Designing an antibody against janus-A

How can an antibody grip a surface crowded with acidic side chains, with a tryptophan and an arginine among them? Charged groups give up water when buried and need partners in return, while an aromatic ring favors close nonpolar contact. This is the problem posed by a helix and nearby loops of the insect sex-regulated protein janus-A. Nothing here has been tested at the bench: all structures and binding effects are computed.

Target sequence: MLKAAAAALYRKNSNFLQGLRLLHKMSDQDLAKIPLVDIDEEGIFKYILIRVTGKETADGTEPSKLVVRGYADCEWHADIYERTQGTIKGTGLDTECLGGGRIEHNPEKKYLKVYGHSTGYGKADHAESKRVLLTKYKNYEIETSDEGY

Starting antibody variable domains: VH: DVQLQESGPSLVKPSQTLSLTCSVTGDSIPDDAWSWIRKFPGNRLEYMGYVDYDGNTYYNPSLKSRISITRDTSKNQYYLDLNSVTTEDTATYYCANGSLDYWGQGTLVTVSA VL: DIVLTQSPATLSVTPGNSVSLSCRASQSVRISLHWYQQKSHESPRLLIKFASILQSGIPSRFSGSGSGTDFTLSINSVETEDFGMYFCQQRYNKLKTFGGGTKLEIK

Structure prediction before any mutation:
Amino acid sequence: MLKAAAAALYRKNSNFLQGLRLLHKMSDQDLAKIPLVDIDEEGIFKYILIRVTGKETADGTEPSKLVVRGYADCEWHADIYERTQGTIKGTGLDTECLGGGRIEHNPEKKYLKVYGHSTGYGKADHAESKRVLLTKYKNYEIETSDEGY
Amino acid sequence: DVQLQESGPSLVKPSQTLSLTCSVTGDSIPDDAWSWIRKFPGNRLEYMGYVDYDGNTYYNPSLKSRISITRDTSKNQYYLDLNSVTTEDTATYYCANGSLDYWGQGTLVTVSA
Amino acid sequence: DIVLTQSPATLSVTPGNSVSLSCRASQSVRISLHWYQQKSHESPRLLIKFASILQSGIPSRFSGSGSGTDFTLSINSVETEDFGMYFCQQRYNKLKTFGGGTKLEIK
């Protein structure tokens, strides 16, 4: 009884819940501030594709965008997702991990490869990830592959 | 919520194998790995290694010749075997997920002749 | 191995006062530095991930800062339930390492 009540209280009364009460007024402006791409400058590392969603506007629509995140010191896809959720905490935005994979980033060749999958979150739509990556890496050759990890 | 529970012997003789089980209950976690950590007398924590969902392992190099971490997904359990123990392996042993968000209660294992 | 040095080893504080705990890494771990609390007879409890990200269910009086080699855990207006051990931990590479801990005790 106390364990279940404490868990419910933690979920309802966390600092995250207080920040979420501002969703209705700030989500469009806050959504615009979230970078579409944040990945390490070079190397081979895990990545995830995330949908970030603002609160429903007065006309009944919910604004959203897809973002790509990947970091060499995040050993699991879940680490990337939690890090990303932490950077947008207090903004009132919602997130959904749409899958993962790996990125090979070779800045000297202006080359990216997006491939593989996440066992926990599934395979990202790498074509969508490529589209998002091109917003920052406009002159890059970006390869996608559904094979590998 | 995820819960982890260690089980196994509390006393092991030198040169034997220390074998522990971690039982996982509740919702699954998305980071796909299960870890073992131990705490020595004097509050020193040591990461021992993990096994992930695909069965890949990582072991602390200081333990590499003695350690094995395995799992049985049908039982939702994972296991630690530490061979050739000495009194220096006396510690409280914890299981945890890969991101070390969720920890078991810990079990004290004493290695004594 | 990446060595994490925590200071002070023991910190005595009167409830209501604020404290800062230090963790120094032997090489840069970027922001892959995490903080745990462990009370007597309990397992470690994660407070802060990635230097500054407060975990769900952790009171807002806890905060973390730093990057690279120097990190700080701050507790504003310490409460009686805060006494115990505090450990930093890095995940910059696969061999995760922990600091030696700081004991927070009542003055």

Numbering runs sequentially along each chain. Antibody residues are labelled heavy-chain or light-chain, and all others belong to the target. Each step is compared with the parent sequence, the best design so far.

What happens with heavy-chain Y50V and light-chain S56M/K96H? The variant is predicted to bind much more weakly. In CDR-H2, heavy-chain Tyr50 hydrogen-bonds to Glu75 and rests against Trp76, whereas valine reaches neither. In CDR-L3, light-chain Lys96 trades its salt bridge with Glu75 for a histidine hydrogen bond. Light-chain position 56 stays clear of the target. Loosening the hold on Glu75 from both chains may explain the drop.

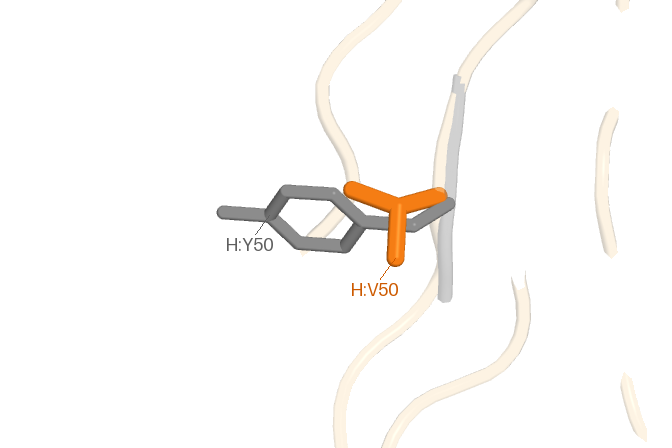
Heavy-chain Y50V with the old binder overlaid on the new pose; close-ups show old side chains in gray, new ones in orange and target residues in blue, though none is near enough here. Only one of the repeated predictions is pictured each time, with dashes for its possible hydrogen bonds; the description keeps to bonds found in a majority of the models.

How do heavy-chain S99V/D101N and light-chain R30K fare? They come out far behind in the prediction, with no reliable placement on the target. In the parent sequence, heavy-chain Ser99 of CDR-H3 hydrogen-bonds to Asp79, which valine's side chain cannot do. Light-chain Arg30 of CDR-L1 bridges Asp40 and Asp73, a span lysine may cover less well. Any relief from removing the heavy-chain Asp101 charge near Glu82 fails to compensate.

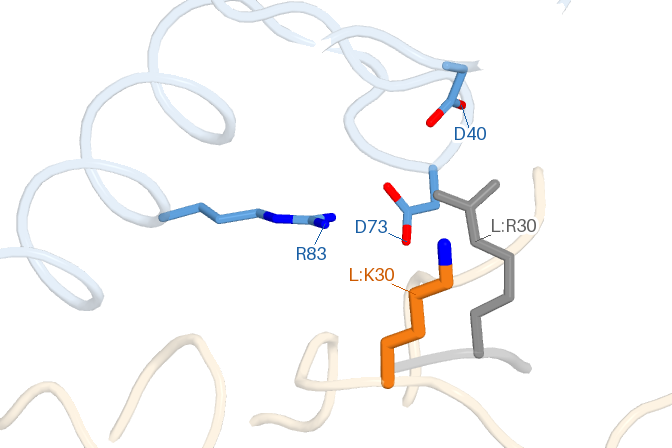
Light-chain R30K with target Asp40, Asp73 and Arg83.

What about heavy-chain A33G with light-chain Q55E? This pair ranks higher and becomes the parent sequence. Heavy-chain Ala33 in CDR-H1 lies against Trp76, which glycine only grazes. Light-chain Gln55 in CDR-L2 brushes Glu82, while glutamate makes no lasting contact. The contacts do not explain the gain.

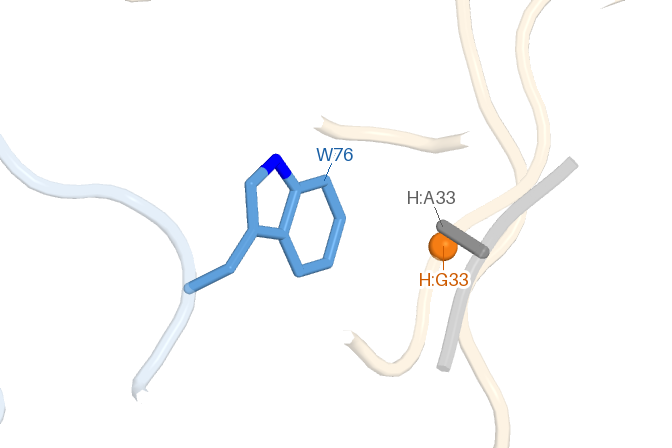
Heavy-chain A33G with target Trp76.

What follows from heavy-chain G33K/D52T? The step is computed to be strongly unfavorable, and the docking becomes uncertain. Both positions border Trp76, heavy-chain Gly33 lightly and heavy-chain Asp52 more closely. A long, charged lysine may not fit where alanine and glycine do, although the threonine could also contribute.

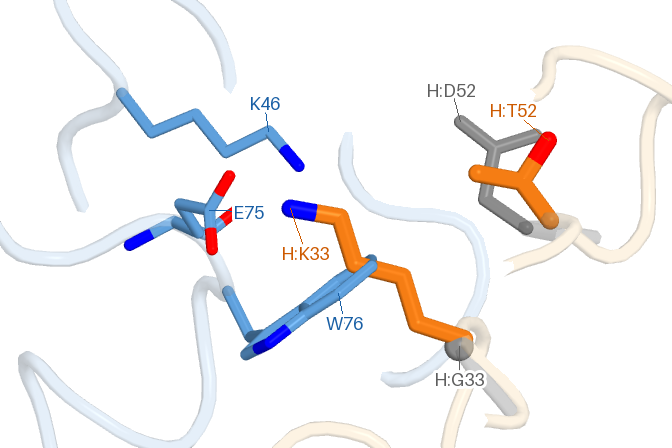
Heavy-chain G33K/D52T overlaid on the earlier pose, with target Lys46, Glu75 and Trp76.

How does heavy-chain P30G/D31G change things? It ranks lower. Heavy-chain Pro30 loses its contact with Tyr121, and its replacement just skims Thr119. At heavy-chain position 31, faint contacts shift from Trp76 and Ala78 to Thr119 and Gly120. Exchanging a rigid proline and its neighbor for glycines may leave CDR-H1 too flexible.

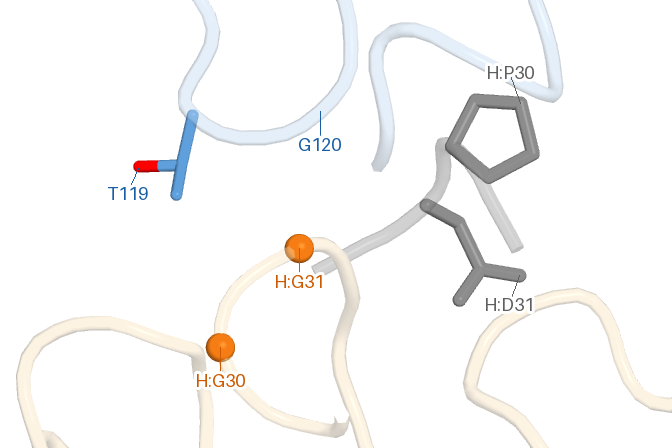
Heavy-chain P30G/D31G with target Thr119 and Gly120, the old binder overlaid on the new pose.

Where do heavy-chain D54T and light-chain S32H/K94H leave the design? It falls far behind in the prediction and has no dependable binding geometry. Heavy-chain Asp54 and light-chain Lys94 make only glancing contacts in the parent sequence, but light-chain Ser32 hydrogen-bonds to Asp73. A histidine ring crowding that small hydroxyl's place is a plausible cause.

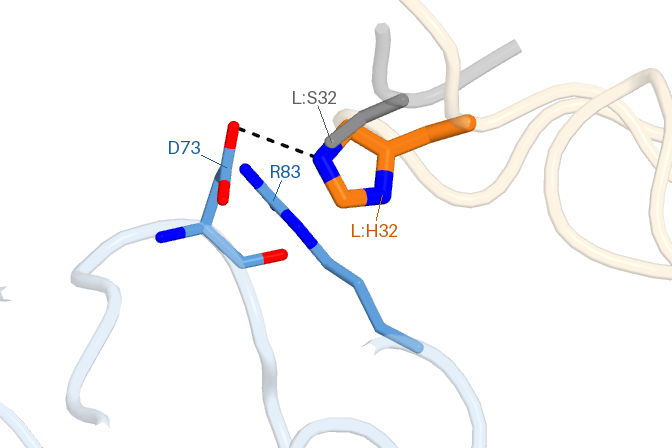
Light-chain S32H with target Asp73 and Arg83.

What is the effect of heavy-chain I29R/D32Q with light-chain I53N? The design is predicted to bind more tightly, and all three swaps carry forward. Heavy-chain Gln32 settles against Trp76, which the aspartate only brushed, and heavy-chain Asp31 gains contact with Thr119. Light-chain Asn53 keeps the isoleucine's contact with Gly86 but gives up Arg83. Heavy-chain position 29 has no persistent partner before or after. Less negative charge on CDR-H1 may suit this acidic site, though no swap is tested alone.

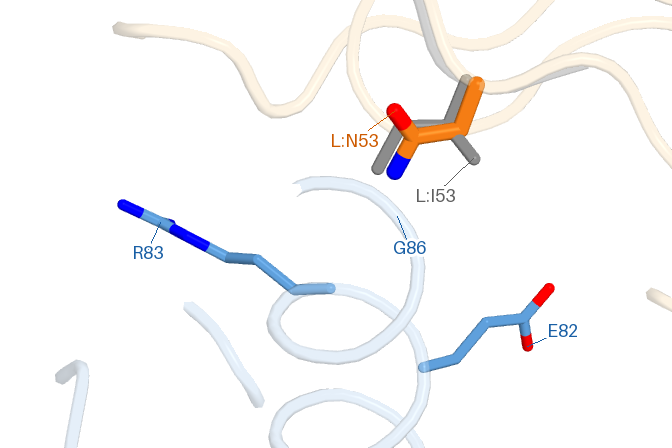
Light-chain I53N with target Glu82, Arg83 and Gly86.

How do heavy-chain Q32I/N56W and light-chain L54Y compare? They come out behind in the prediction. Heavy-chain Ile32 meets Trp76 less closely than glutamine does, and heavy-chain Trp56 loses the asparagine's slight contact with Tyr149. Light-chain Tyr54 keeps the backbone hydrogen bond to Lys89 and adds contact with it, but the extra hydrophobic surface brings no net benefit.

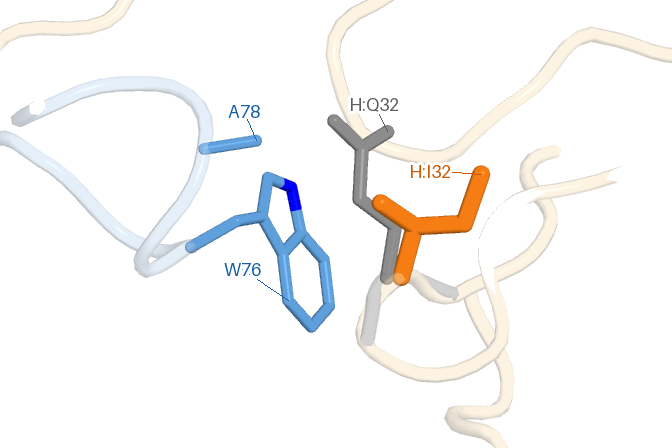
Heavy-chain Q32I with target Trp76 and Ala78.

What comes of heavy-chain P30Q with light-chain F50E/Y92N? The variant ranks far lower, and its position on the target is unresolved. In the parent sequence, light-chain Phe50 of CDR-L2 covers Cys74, Asp79 and Arg83, light-chain Tyr92 leans on Asp73, and heavy-chain Pro30 just reaches Thr119. Removing both aromatic rings while adding an acid near Asp79 probably undermines the light-chain face.

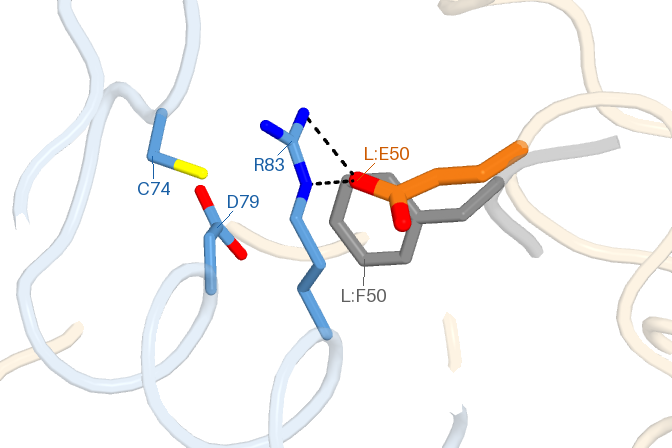
Light-chain F50E with target Cys74, Asp79 and Arg83.

And light-chain F50E combined with heavy-chain Y50S/D54Y? This is computed to be unfavorable. Light-chain Glu50 forms a salt bridge with Arg83 but abandons Cys74 and Asp79. Heavy-chain Tyr54 keeps contact with Tyr149 and adds hydrogen bonds to His117 and Thr119, while heavy-chain Ser50 lets go of Glu75 and Trp76. CDR-H1 moves its contacts toward His77 and Tyr121, and heavy-chain Gln32 also leaves Trp76. The new polar bonds apparently cannot repay the lost packing.

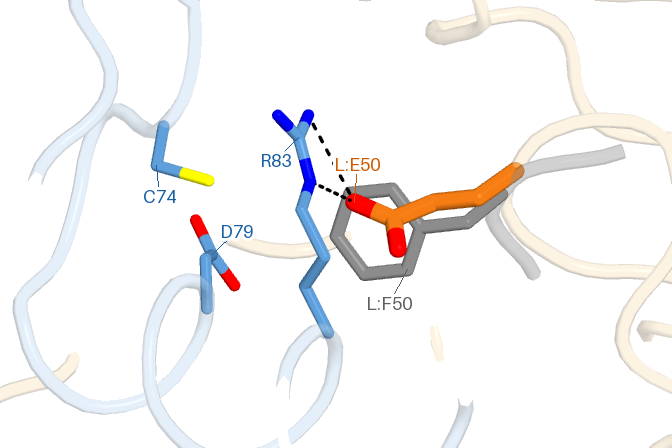
Light-chain F50E with target Cys74, Asp79 and Arg83.

What do heavy-chain Q32V and light-chain F50Y/K94R do? Predicted binding is much weaker, and no trustworthy complex emerges. The light-chain swaps look conservative: one adds a hydroxyl to the ring over Cys74, Asp79 and Arg83, and the other keeps a positive charge near Glu75. That hydroxyl may lack room, or heavy-chain Val32 may fail to replace glutamine against Trp76.

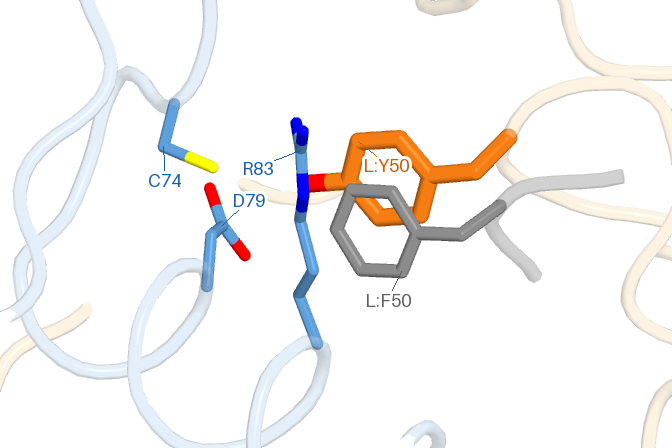
Light-chain F50Y with target Cys74, Asp79 and Arg83.

How does the design respond to heavy-chain Y50M and light-chain R30T/Y92R? It ranks much lower, with its orientation in doubt. Methionine lacks the heavy-chain Tyr50 hydroxyl that meets Glu75, and threonine cannot reproduce the light-chain Arg30 salt bridges to Asp40 and Asp73. An arginine replacing light-chain Tyr92 beside Asp73 does not rescue the design, suggesting that the placement of a charge matters.

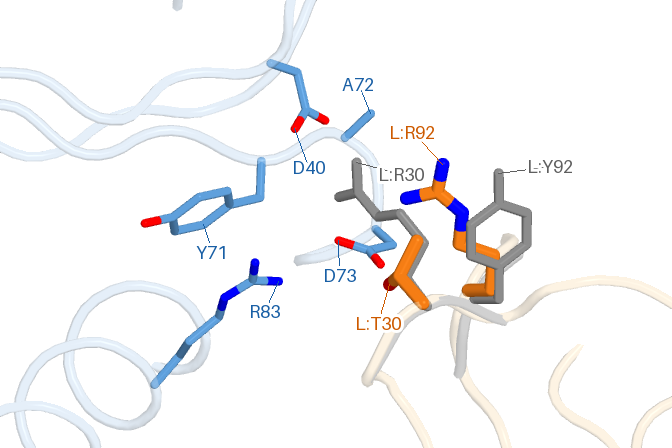
Light-chain R30T/Y92R overlaid on the earlier pose, with target Asp40, Tyr71, Ala72, Asp73 and Arg83.

What happens with light-chain S32P/L54M? The pair is computed to be highly unfavorable and cannot be docked with any certainty. Light-chain Leu54 bonds to Lys89 through its backbone, which methionine could also offer. Proline is the likelier problem, since it removes the light-chain Ser32 hydroxyl that engages Asp73 and constrains the loop.

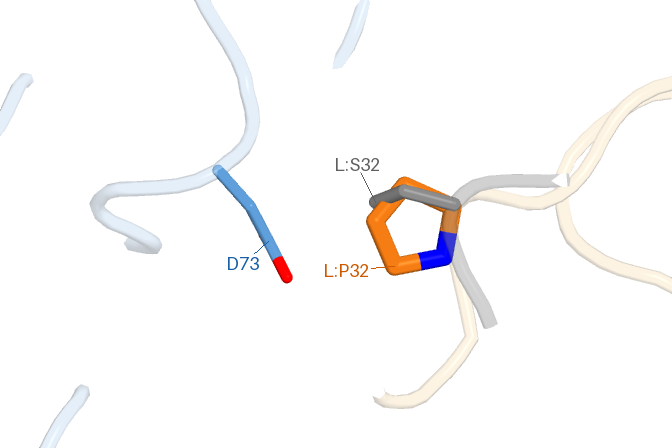
Light-chain S32P with target Asp73.

How do heavy-chain Y50L/S99K and light-chain F50V fare? They come out far behind in the prediction, without a settled arrangement. The swaps remove the hydroxyls that meet Glu75 and Asp79 and shrink the light-chain ring that lies across Arg83. Lysine could in principle pair with Asp79, but may be too long here. The loss cannot be assigned to one swap.

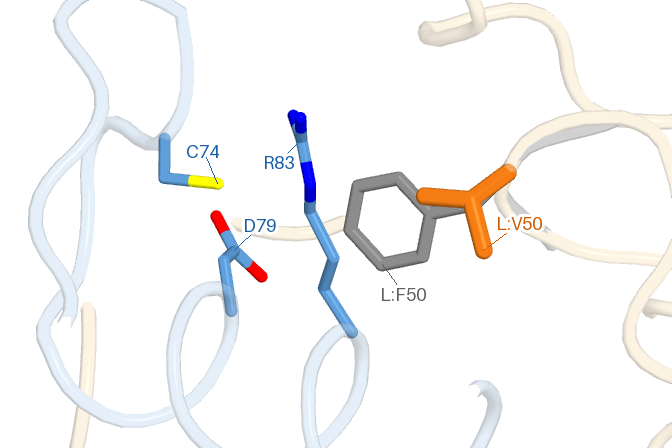
Light-chain F50V overlaid on the earlier pose, with target Cys74, Asp79 and Arg83.

What about light-chain R30S/N53I/E55Q? This variant is predicted to bind far more weakly. Light-chain Ile53 regains Arg83, and light-chain Gln55 turns a like-charge encounter with Glu82 into a hydrogen bond. However, light-chain Ser30 reaches neither Asp40 nor Asp73, and other light-chain contacts with Asp73, Asp79 and Lys89 disappear. Since the other two swaps restore starting residues, losing the arginine is the leading suspect.

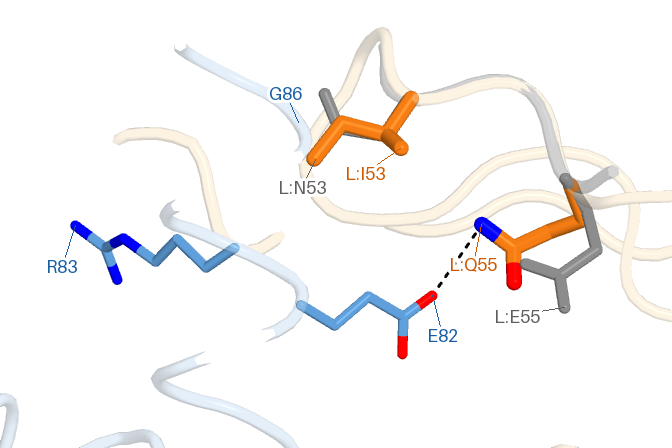
Light-chain N53I/E55Q with target Glu82, Arg83 and Gly86.

What is the result of heavy-chain Y50R/Y53F? It ranks lower. Heavy-chain Arg50 makes a salt bridge with Glu75 and still touches Trp76, while heavy-chain Phe53 preserves contact with Thr119. Yet Trp76 loses both its contact with heavy-chain Gln32 and its hydrogen bond to the heavy-chain Gly98 backbone. Disturbing the tryptophan's surroundings may cost more than the ion pair provides.

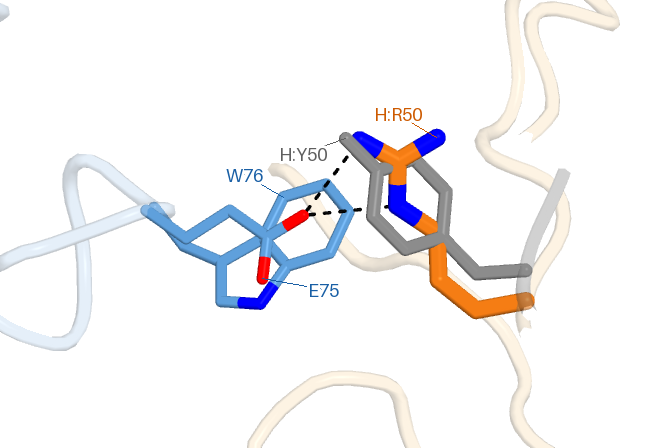
Heavy-chain Y50R with target Glu75 and Trp76.

Where does heavy-chain D31G/Y50L/D54E lead? It comes out ahead in the prediction and is kept. Heavy-chain Leu50 maintains contact with Trp76 but drops Glu75, so the tyrosine's hydrogen bond is dispensable in this setting. Heavy-chain Gly31 and Glu54 only graze the Thr119 and Tyr149 regions that the aspartates met closely, and light-chain Phe50 leaves Cys74. These thinner contacts do not account for the gain. Both D31G and Y50L appeared in lower-ranked steps, showing how much accompanying swaps matter.

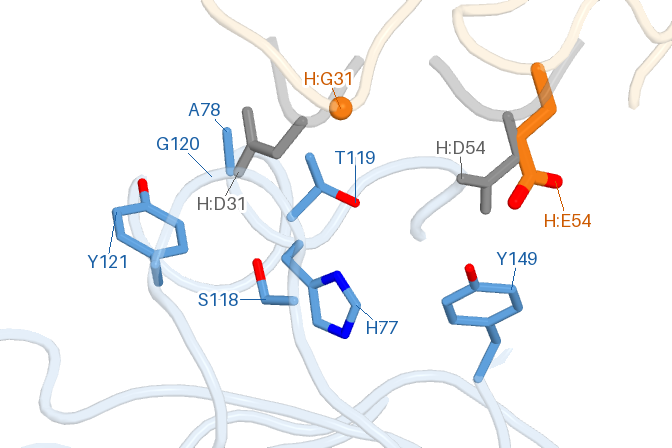
Heavy-chain D31G/D54E with nearby target residues, including Thr119, Gly120, Tyr121 and Tyr149.

This design is the best overall and is predicted to bind much more tightly than the start, with a confidently modelled interface. It carries heavy-chain I29R/D31G/D32Q/A33G/Y50L/D54E and light-chain I53N/Q55E.

Final sequence: VH: DVQLQESGPSLVKPSQTLSLTCSVTGDSRPGQGWSWIRKFPGNRLEYMGLVDYEGNTYYNPSLKSRISITRDTSKNQYYLDLNSVTTEDTATYYCANGSLDYWGQGTLVTVSA VL: DIVLTQSPATLSVTPGNSVSLSCRASQSVRISLHWYQQKSHESPRLLIKFASNLESGIPSRFSGSGSGTDFTLSINSVETEDFGMYFCQQRYNKLKTFGGGTKLEIK

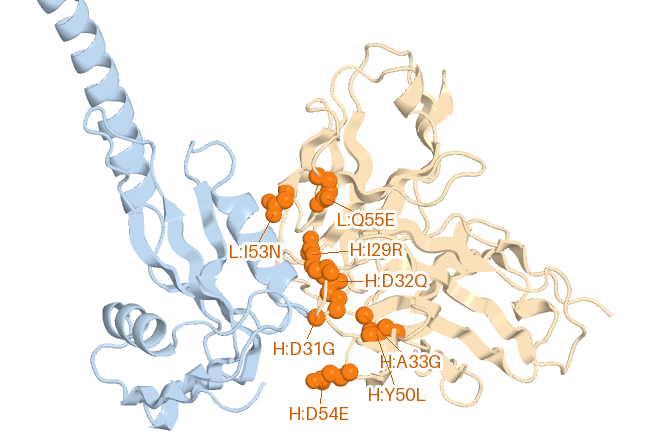
The final complex, with the target in pale blue, the binder in pale orange and changed side chains as orange spheres.

What does this target want from a binder? The predictions favor well-placed positive charges facing its acids: light-chain Arg30 at Asp40 and Asp73, light-chain Arg91 at Asp79, light-chain Lys96 at Glu75, and light-chain Lys49 at Glu82, joined in the final model by heavy-chain Arg29. They also favor the small hydroxyl of light-chain Ser32 and the ring of light-chain Tyr92 at Asp73, with light-chain Phe50 across the helix at Asp79, Glu82 and Arg83.

Around Trp76, the preferred heavy-chain arrangement is Gln32, a tiny residue at 33, Leu50, Asp52 and the Gly98 backbone. At the edges, heavy-chain Pro30 and Tyr53 meet Gly120 and Thr119, while light-chain Asn53 and the Leu54 backbone hold the stretch from Glu82 to Lys89.

The predictions discourage replacing light-chain Arg30, Ser32, Phe50 or Tyr92, enlarging heavy-chain Gly33 or Ser99 to lysine, and gaining a salt bridge at the expense of packing around Trp76. Because every step combines swaps, these preferences are inferences from the pattern as a whole.